Designing a minibinder against a PadR family regulator

This site on a PadR family transcriptional regulator from Sulfolobaceae mixes leucines and isoleucines with exposed loop backbone and many arginines and lysines. A binder has to cover the greasy parts without leaving buried polar groups unpaired. The starting point is a 75-residue, three-helix minibinder.

Target sequence: MKGERMIILRGLLPVFVSFIIYKRGKRARAADIVKDLQCLYGKPIPKSLVFTTLKRLIRYGVVEKETDGNRTFYILNEDGEVFLIRHIEILKNLNVVIQKVIKEMENNG

Starting binder: NNSEKEFIKAILSIIYILLSLIEDIIAYIYNKKNGIDNADDEESVAPAVDVDDEADEILHKLGADEIYEELQKLN

A model of the two together, with the target as the first chain:
């Protein structure tokens, strides 16, 4: 049963979107998330991809939707912070290896 | 033995990230199939459950959950 057993949300986009929300004070509007994600990627990104990612984050209970008048905010909750931290650690494991290889190639002179 | 632990963590992390990219790709393809590139909100895109179900079927067979759990034990 996915809802009871599945606490592990998978995908790099959920991690990056969570990071962006976290960086903006754990509260962000979709337009700002799209902008920051495009800045991180360096190219335009389809809005539908961001909204699909937000929908998944909400389904897994790591992001909450808040409406303030006509504005919608996406809130990274405590479970979302745990999700983010755990997946950043996985990325750090990979990055350590990658940086070693790059540094050795740059130092081969 | 710490060197072996760090090597195993790196390999499992690589595999897990590759499996995670599969899920991102599935979500992208699902949106393309439903013809929504310029959605205005999350209600305009495919249901999250459909994306997650398709991805989970594949990733479960590939052992993604086991890899994640092993990574948590090694941390």
């Amino acid at each position: 049963m996915k809802g009871e057993r599945m606490i592990i949300l998978r995908g790099l986009l959920p991690v990056f979107v969570s990071f962006i929300i976290y960086k903006r004070g754990k509260r962000a509007r979709a337009a700002d998330i799209v902008k920051d994600l495009q800045c991180l990627y360096g190219k335009p990104i389809p809005k539908s991809l961001v909204f699909t990612t937000l929908k998944r984050l909400i389904r897994y209970g790591v992001v909450e939707k808040e409406t303030d008048g006509n504005r919608t905010f996406y809130i990274l909750n405590e479970d979302g912070e745990v999700f983010l931290i755990r997946h950043i650690e996985i990325l750090k494991n990979l990055n350590v290896v990658i940086q070693k290889v790059i540094k050795e190639m740059e130092n081969n002179g | 033995n710490n060197s072996e632990k760090e090597f195993i963590k790196a390999i499992l992390s690589i595999i897990y990230i590759l499996l995670s990219l599969i899920e991102d790709i599935i979500a992208y393809i699902y949106n393309k199939k439903n013809g929504i590139d310029n959605a205005d909100d999350e209600e305009s895109v495919a249901p999250a459950v459909d994306v997650d179900d398709e991805a989970d079927e594949i990733l479960h067979k590939l052992g993604a959950d086991e890899i994640y759990e092993e990574l948590q034990k090694l941390n």

All structures and effects on binding described here come from computation, with no experimental measurement. Each mutant changes the binder and is compared with the best design so far.

1. I36T leaves predicted affinity about the same. In the binder's first loop, I36 hydrogen-bonds through its backbone to target S48, whereas threonine only grazes that serine. Binder N31 also loses its bond to the S48 backbone, and binder V45 its packing on target T52, so these contacts appear dispensable here. The change is not kept.

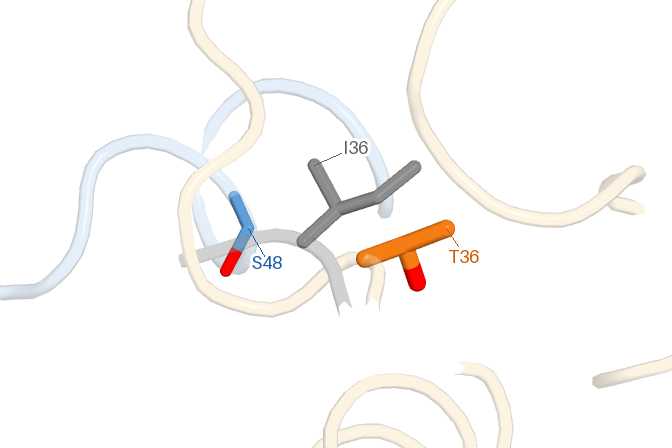
I36T beside target S48, with the old side chain in gray, the new one in orange and target residues in blue. Only one of the repeated predictions is pictured each time, with dashes for its possible hydrogen bonds; the discussion ignores those that don't recur across predictions.

2. A64D gives a large predicted loss. The alanine in helix 3 lies just within reach of target R10. An acid might seem a natural partner, but the mutant has no reliably modelled binding mode. Possibly the spot lacks room for a carboxylate.

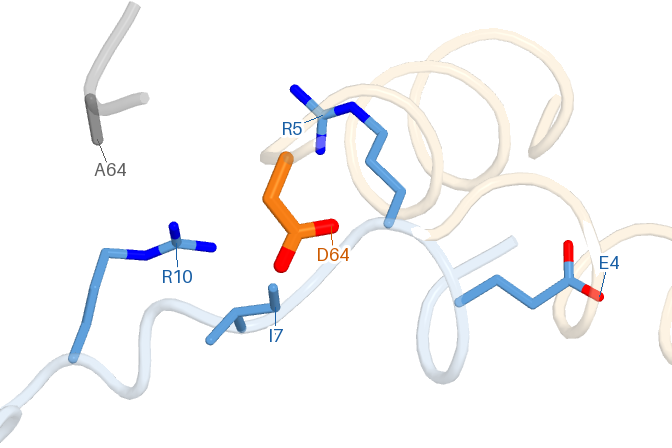
A64D overlaid on the earlier design's pose, with target E4, R5, I7 and R10.

3. D52L comes out far behind in the prediction. From helix 2, the aspartate forms salt bridges with target R56 and R59 and a hydrogen bond with Y60. Leucine can make none of these, which may matter in this sequence background, though there is no trustworthy mutant complex to check.

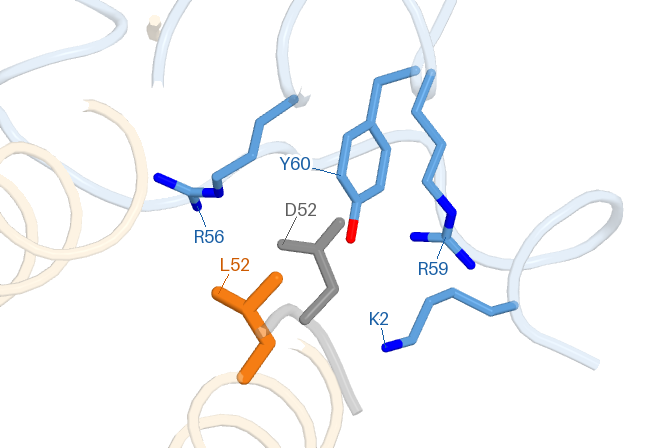
D52L placed on the earlier design's pose, near target R56, R59 and Y60.

4. With D24A, predicted affinity decreases. This helix 1 aspartate rests against target G11 and L13 and hydrogen-bonds to the backbone of L12 and L13. The mutant cannot be placed with confidence, but a methyl group would presumably leave those backbone groups without a partner.

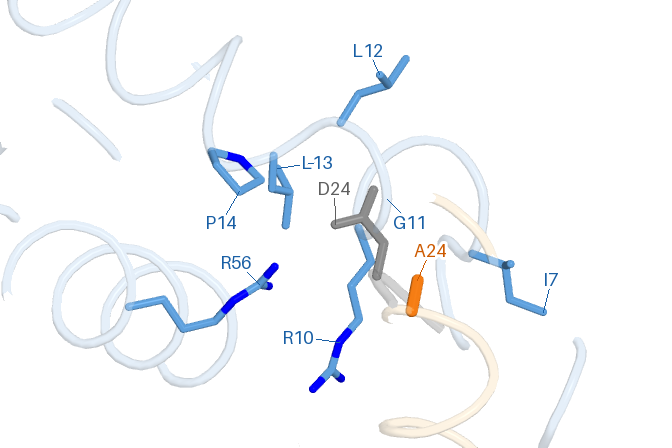
D24A with target R10, G11, L12, L13 and P14.

5. E23L comes out about level in the prediction. Leucine gives up the helix 1 glutamate's salt bridges to target R10 and R56 but still lies against both, while a few contacts shift elsewhere. Nonpolar contact with the arginines may make up for the charge pairing. E23 stays for now.

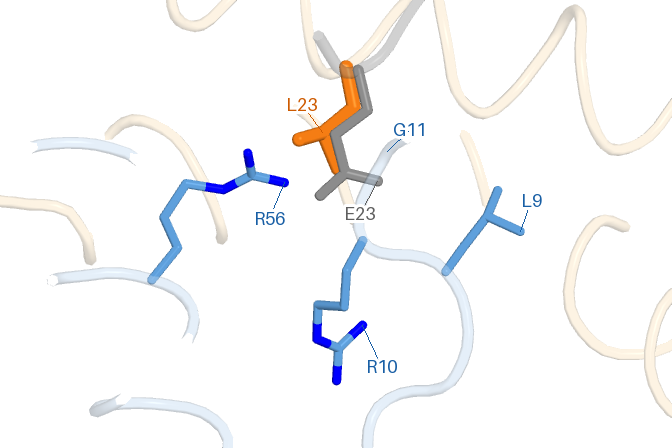
E23L among target L9, R10, G11 and R56.

6. For D37H, the predicted loss is large. The loop aspartate only skims target P46 and S48, and the mutant's placement is uncertain, so the contacts do not explain the result. One possibility is that aspartate helps shape the binder's loop.

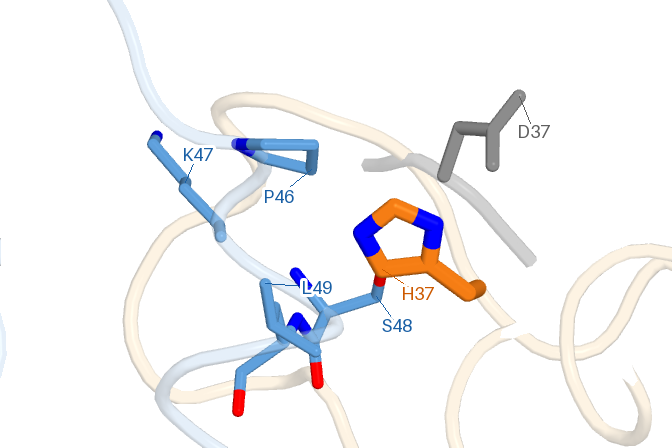
D37H superimposed on the earlier design's pose, beside target P46, K47, S48 and L49.

7. D41Y falls behind in the prediction. D41, in the same loop, makes marginal contact with target F51. A tyrosine could in principle pair with that ring, but no dependable complex emerges and the cause remains unclear.

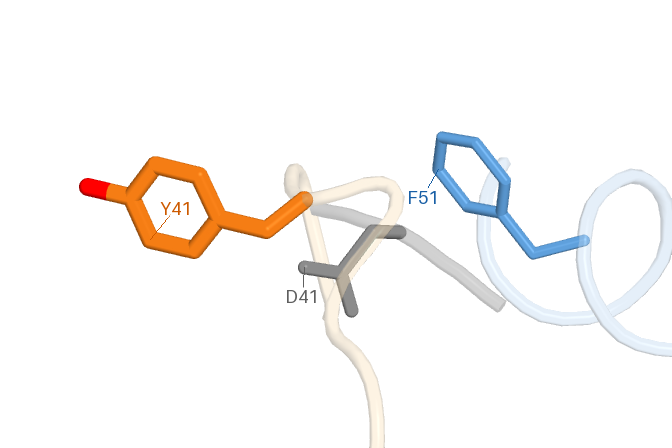
D41Y next to target F51.

8. S20I sharply decreases predicted affinity. The small helix 1 serine sits directly against target G11, where the binder approaches the target's main chain. A branched isoleucine probably does not fit, although the mutant's pose is too uncertain to show this.

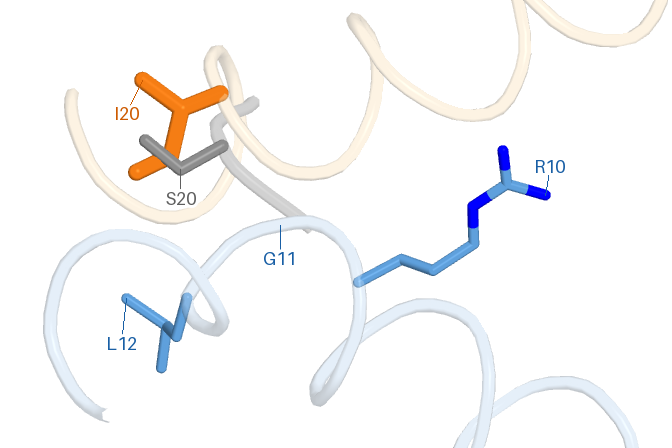
S20I facing target R10, G11 and L12.

9. D56K produces a large predicted loss. At this stage the helix 2 aspartate only brushes target K2 and M6, and the mutant has no convincing bound arrangement. Repulsion between lysine and the basic target surface is a plausible contributor.

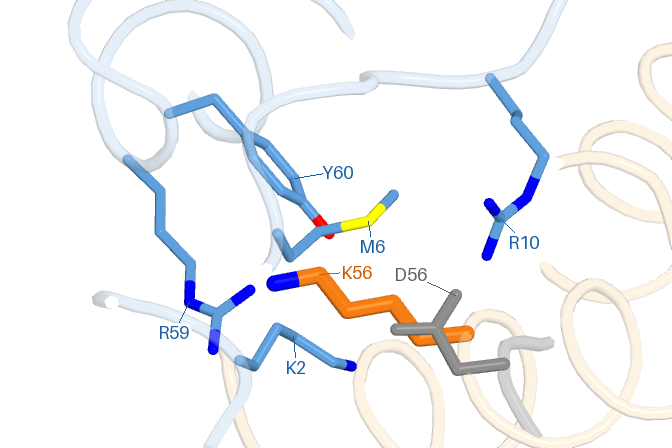
D56K overlaid on the earlier design's pose, with target K2, M6, R10, R59 and Y60.

10. D56Y also lands far behind in the prediction, again without a reliable complex. Since a neutral replacement suffers as a positive one does, repulsion alone is insufficient. The aspartate's negative charge or compact size seems to matter more than its sparse contacts suggest.

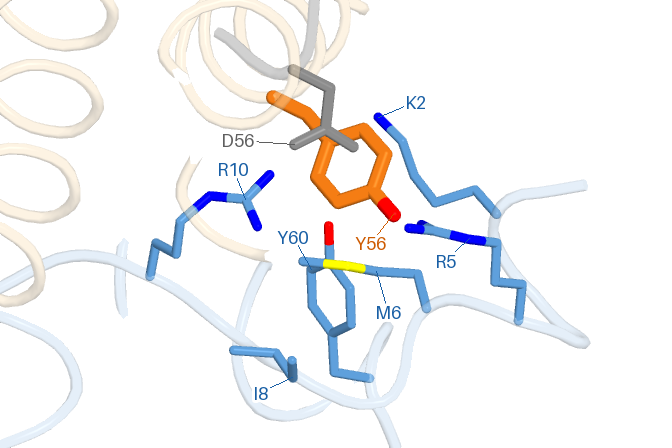
D56Y set on the earlier design's pose, near target K2, M6, I8 and R10.

11. E23I brings a predicted gain and is carried forward. The salt bridges to target R10 and R56 disappear, and isoleucine hardly meets either arginine, but neighboring binder D24 gains packing on target L12. Leucine brought no gain here, so the benefit may come from the beta-branched shape letting helix 1 settle against the target loop.

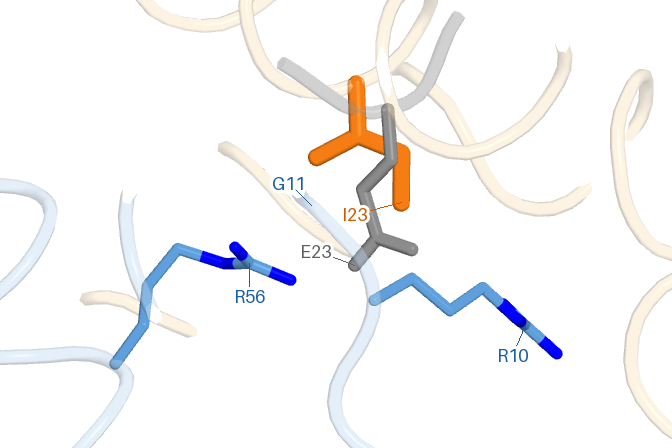
E23I with target R10, G11 and R56.

12. A46E comes out behind the E23I design in the prediction. Both side chains at this helix 2 position barely reach target K55, and glutamate forms no salt bridge. Binder V45 loses contact with target S48 while binder K9 gains contact with target N93, an exchange that offers no clear explanation.

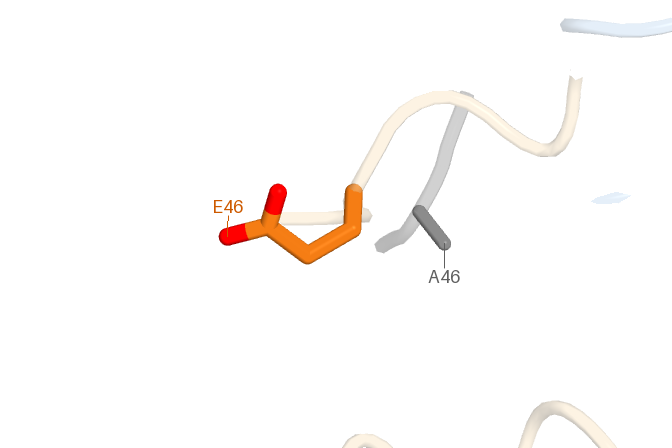
A46E, with no target residue close enough to be drawn.

13. Predicted affinity decreases with Q72E. The helix 3 glutamine leans on target R86, and glutamate turns that contact into a salt bridge. The new ion pair may not repay the lost packing and the cost of partly desolvating a charge.

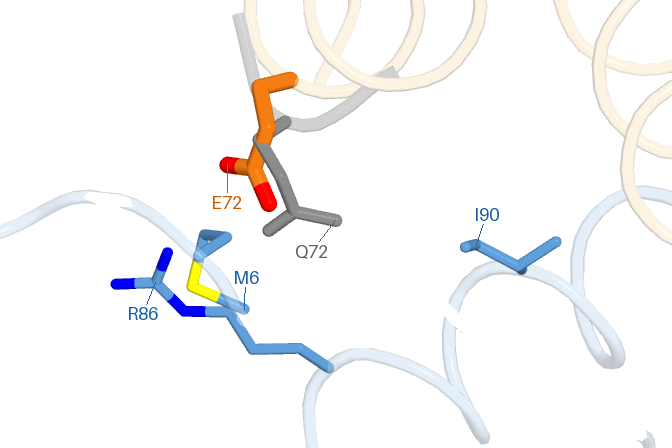
Q72E near target M6, R86 and I90.

14. N31L delivers a large predicted gain and joins E23I in the best design so far. Late in helix 1, asparagine hydrogen-bonds to target S48 and T52, whereas leucine nestles against S48 and L49. Binder A39 gains a backbone-to-backbone hydrogen bond with S48, and binder D40 and V45 pick up packing on target F51 and T52, respectively. A nonpolar partner probably suits L49 better and may help seat the adjoining binder loop.

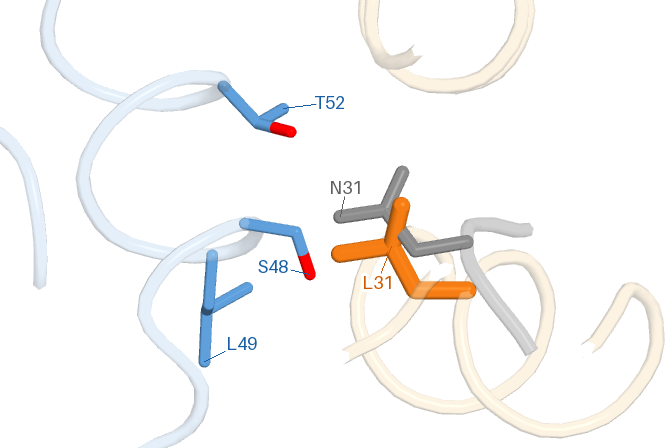
N31L against target S48, L49 and T52.

15. D52V increases predicted affinity and is kept. By now the aspartate engages only target R56, through packing and a salt bridge. Valine retains the packing, and binder I23 gains contact with target G11. The contrast with D52L could reflect valine's smaller size or the altered background, in which D52 has fewer polar contacts to lose. These mutants cannot separate the two.

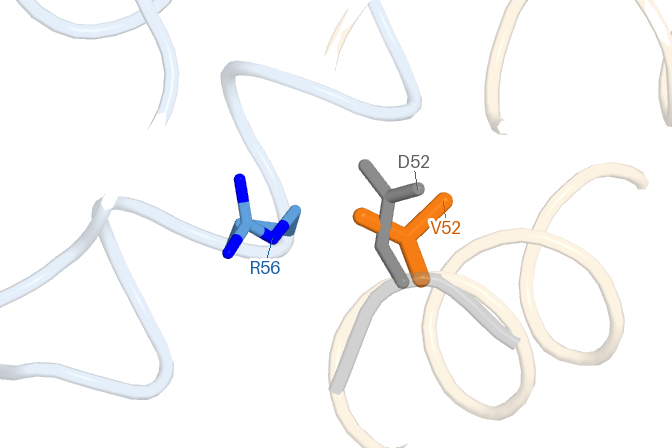
D52V beside target R56.

16. D56W results in a large predicted loss. In the best design so far, D56 hydrogen-bonds with target R10, including its backbone, and forms salt bridges with R10 and R56. Tryptophan offers only packing on target I8 and R10. Binder S20 also loses its bond to the target G11 backbone, and binder D53 and L59 lose packing on target Y60 and R10. All three replacements at 56 point to a need for a small acid.

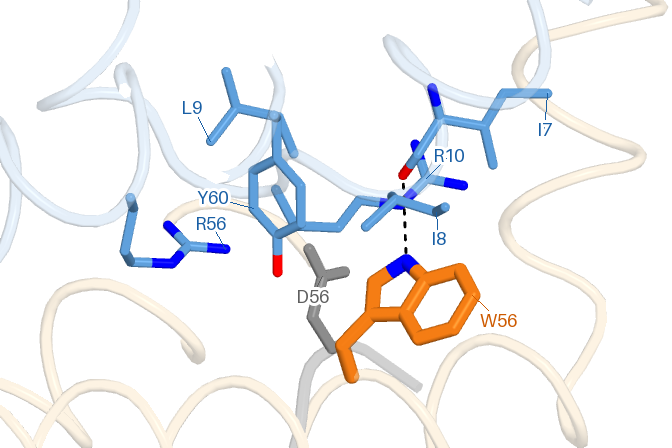
D56W among target I8, R10, R56 and Y60.

17. Y68H ends up behind in the prediction. The helix 3 tyrosine spans target I8, R86, H87 and I90, while histidine reaches only I8. The smaller, more polar ring apparently covers too little of this patch.

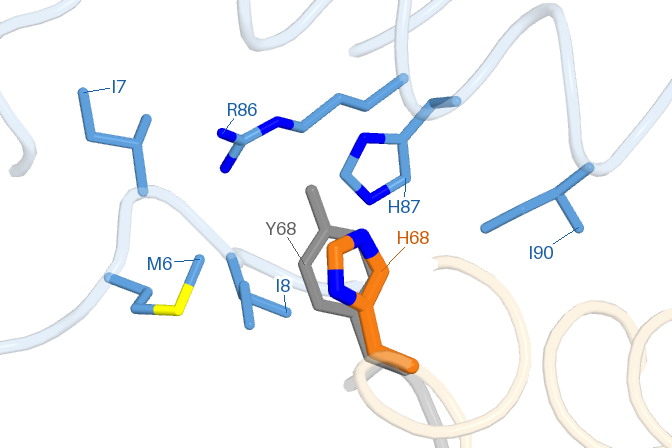
Y68H with target I8, R86, H87 and I90.

The best design overall is E23I+N31L+D52V, which comes out far ahead of the start in the prediction and has a confidently modelled interface.

Final sequence: NNSEKEFIKAILSIIYILLSLIIDIIAYIYLKKNGIDNADDEESVAPAVDVVDEADEILHKLGADEIYEELQKLN

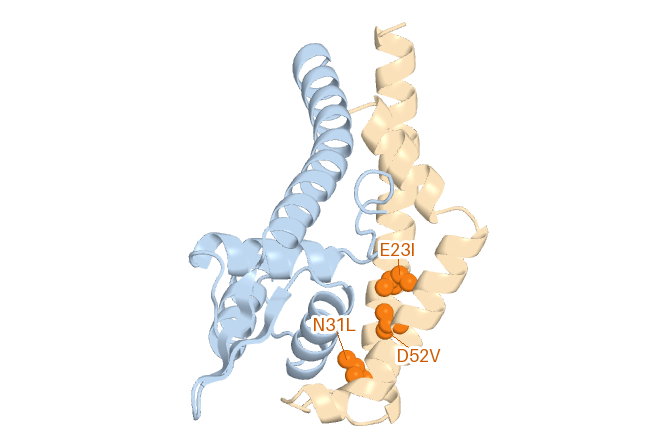
The whole final complex, with the target in pale blue, the binder in pale orange and the side chains that differ from the start as orange spheres.

Against this target, the predictions favor a nonpolar contact surface with a few precisely placed polar groups. Binder I14, I17, L21 and L71, none of them varied here, cover the patch formed by target L12, I90, L91 and L94. Nearby, position 68 does better with tyrosine than histidine, and 72 with glutamine than glutamate. Leucine is favored at 31, against target S48 and L49, and beta-branched hydrophobic residues at 23 and 52, beside target R10 and R56.

The favored polar anchors are binder S20 and D24, which bond to the target backbone from G11 to L13, and binder D56, which pairs with target R10 and R56. Binder E42, D50, D53 and D65 add further modelled salt bridges, though their value is untested. The predictions argue against bulk at 20 or 56, against removing the aspartate at 24, and against aromatic replacements for loop residues D37 and D41. They also discourage adding an acid simply because a basic target residue is near, as at binder positions 46, 64 and 72.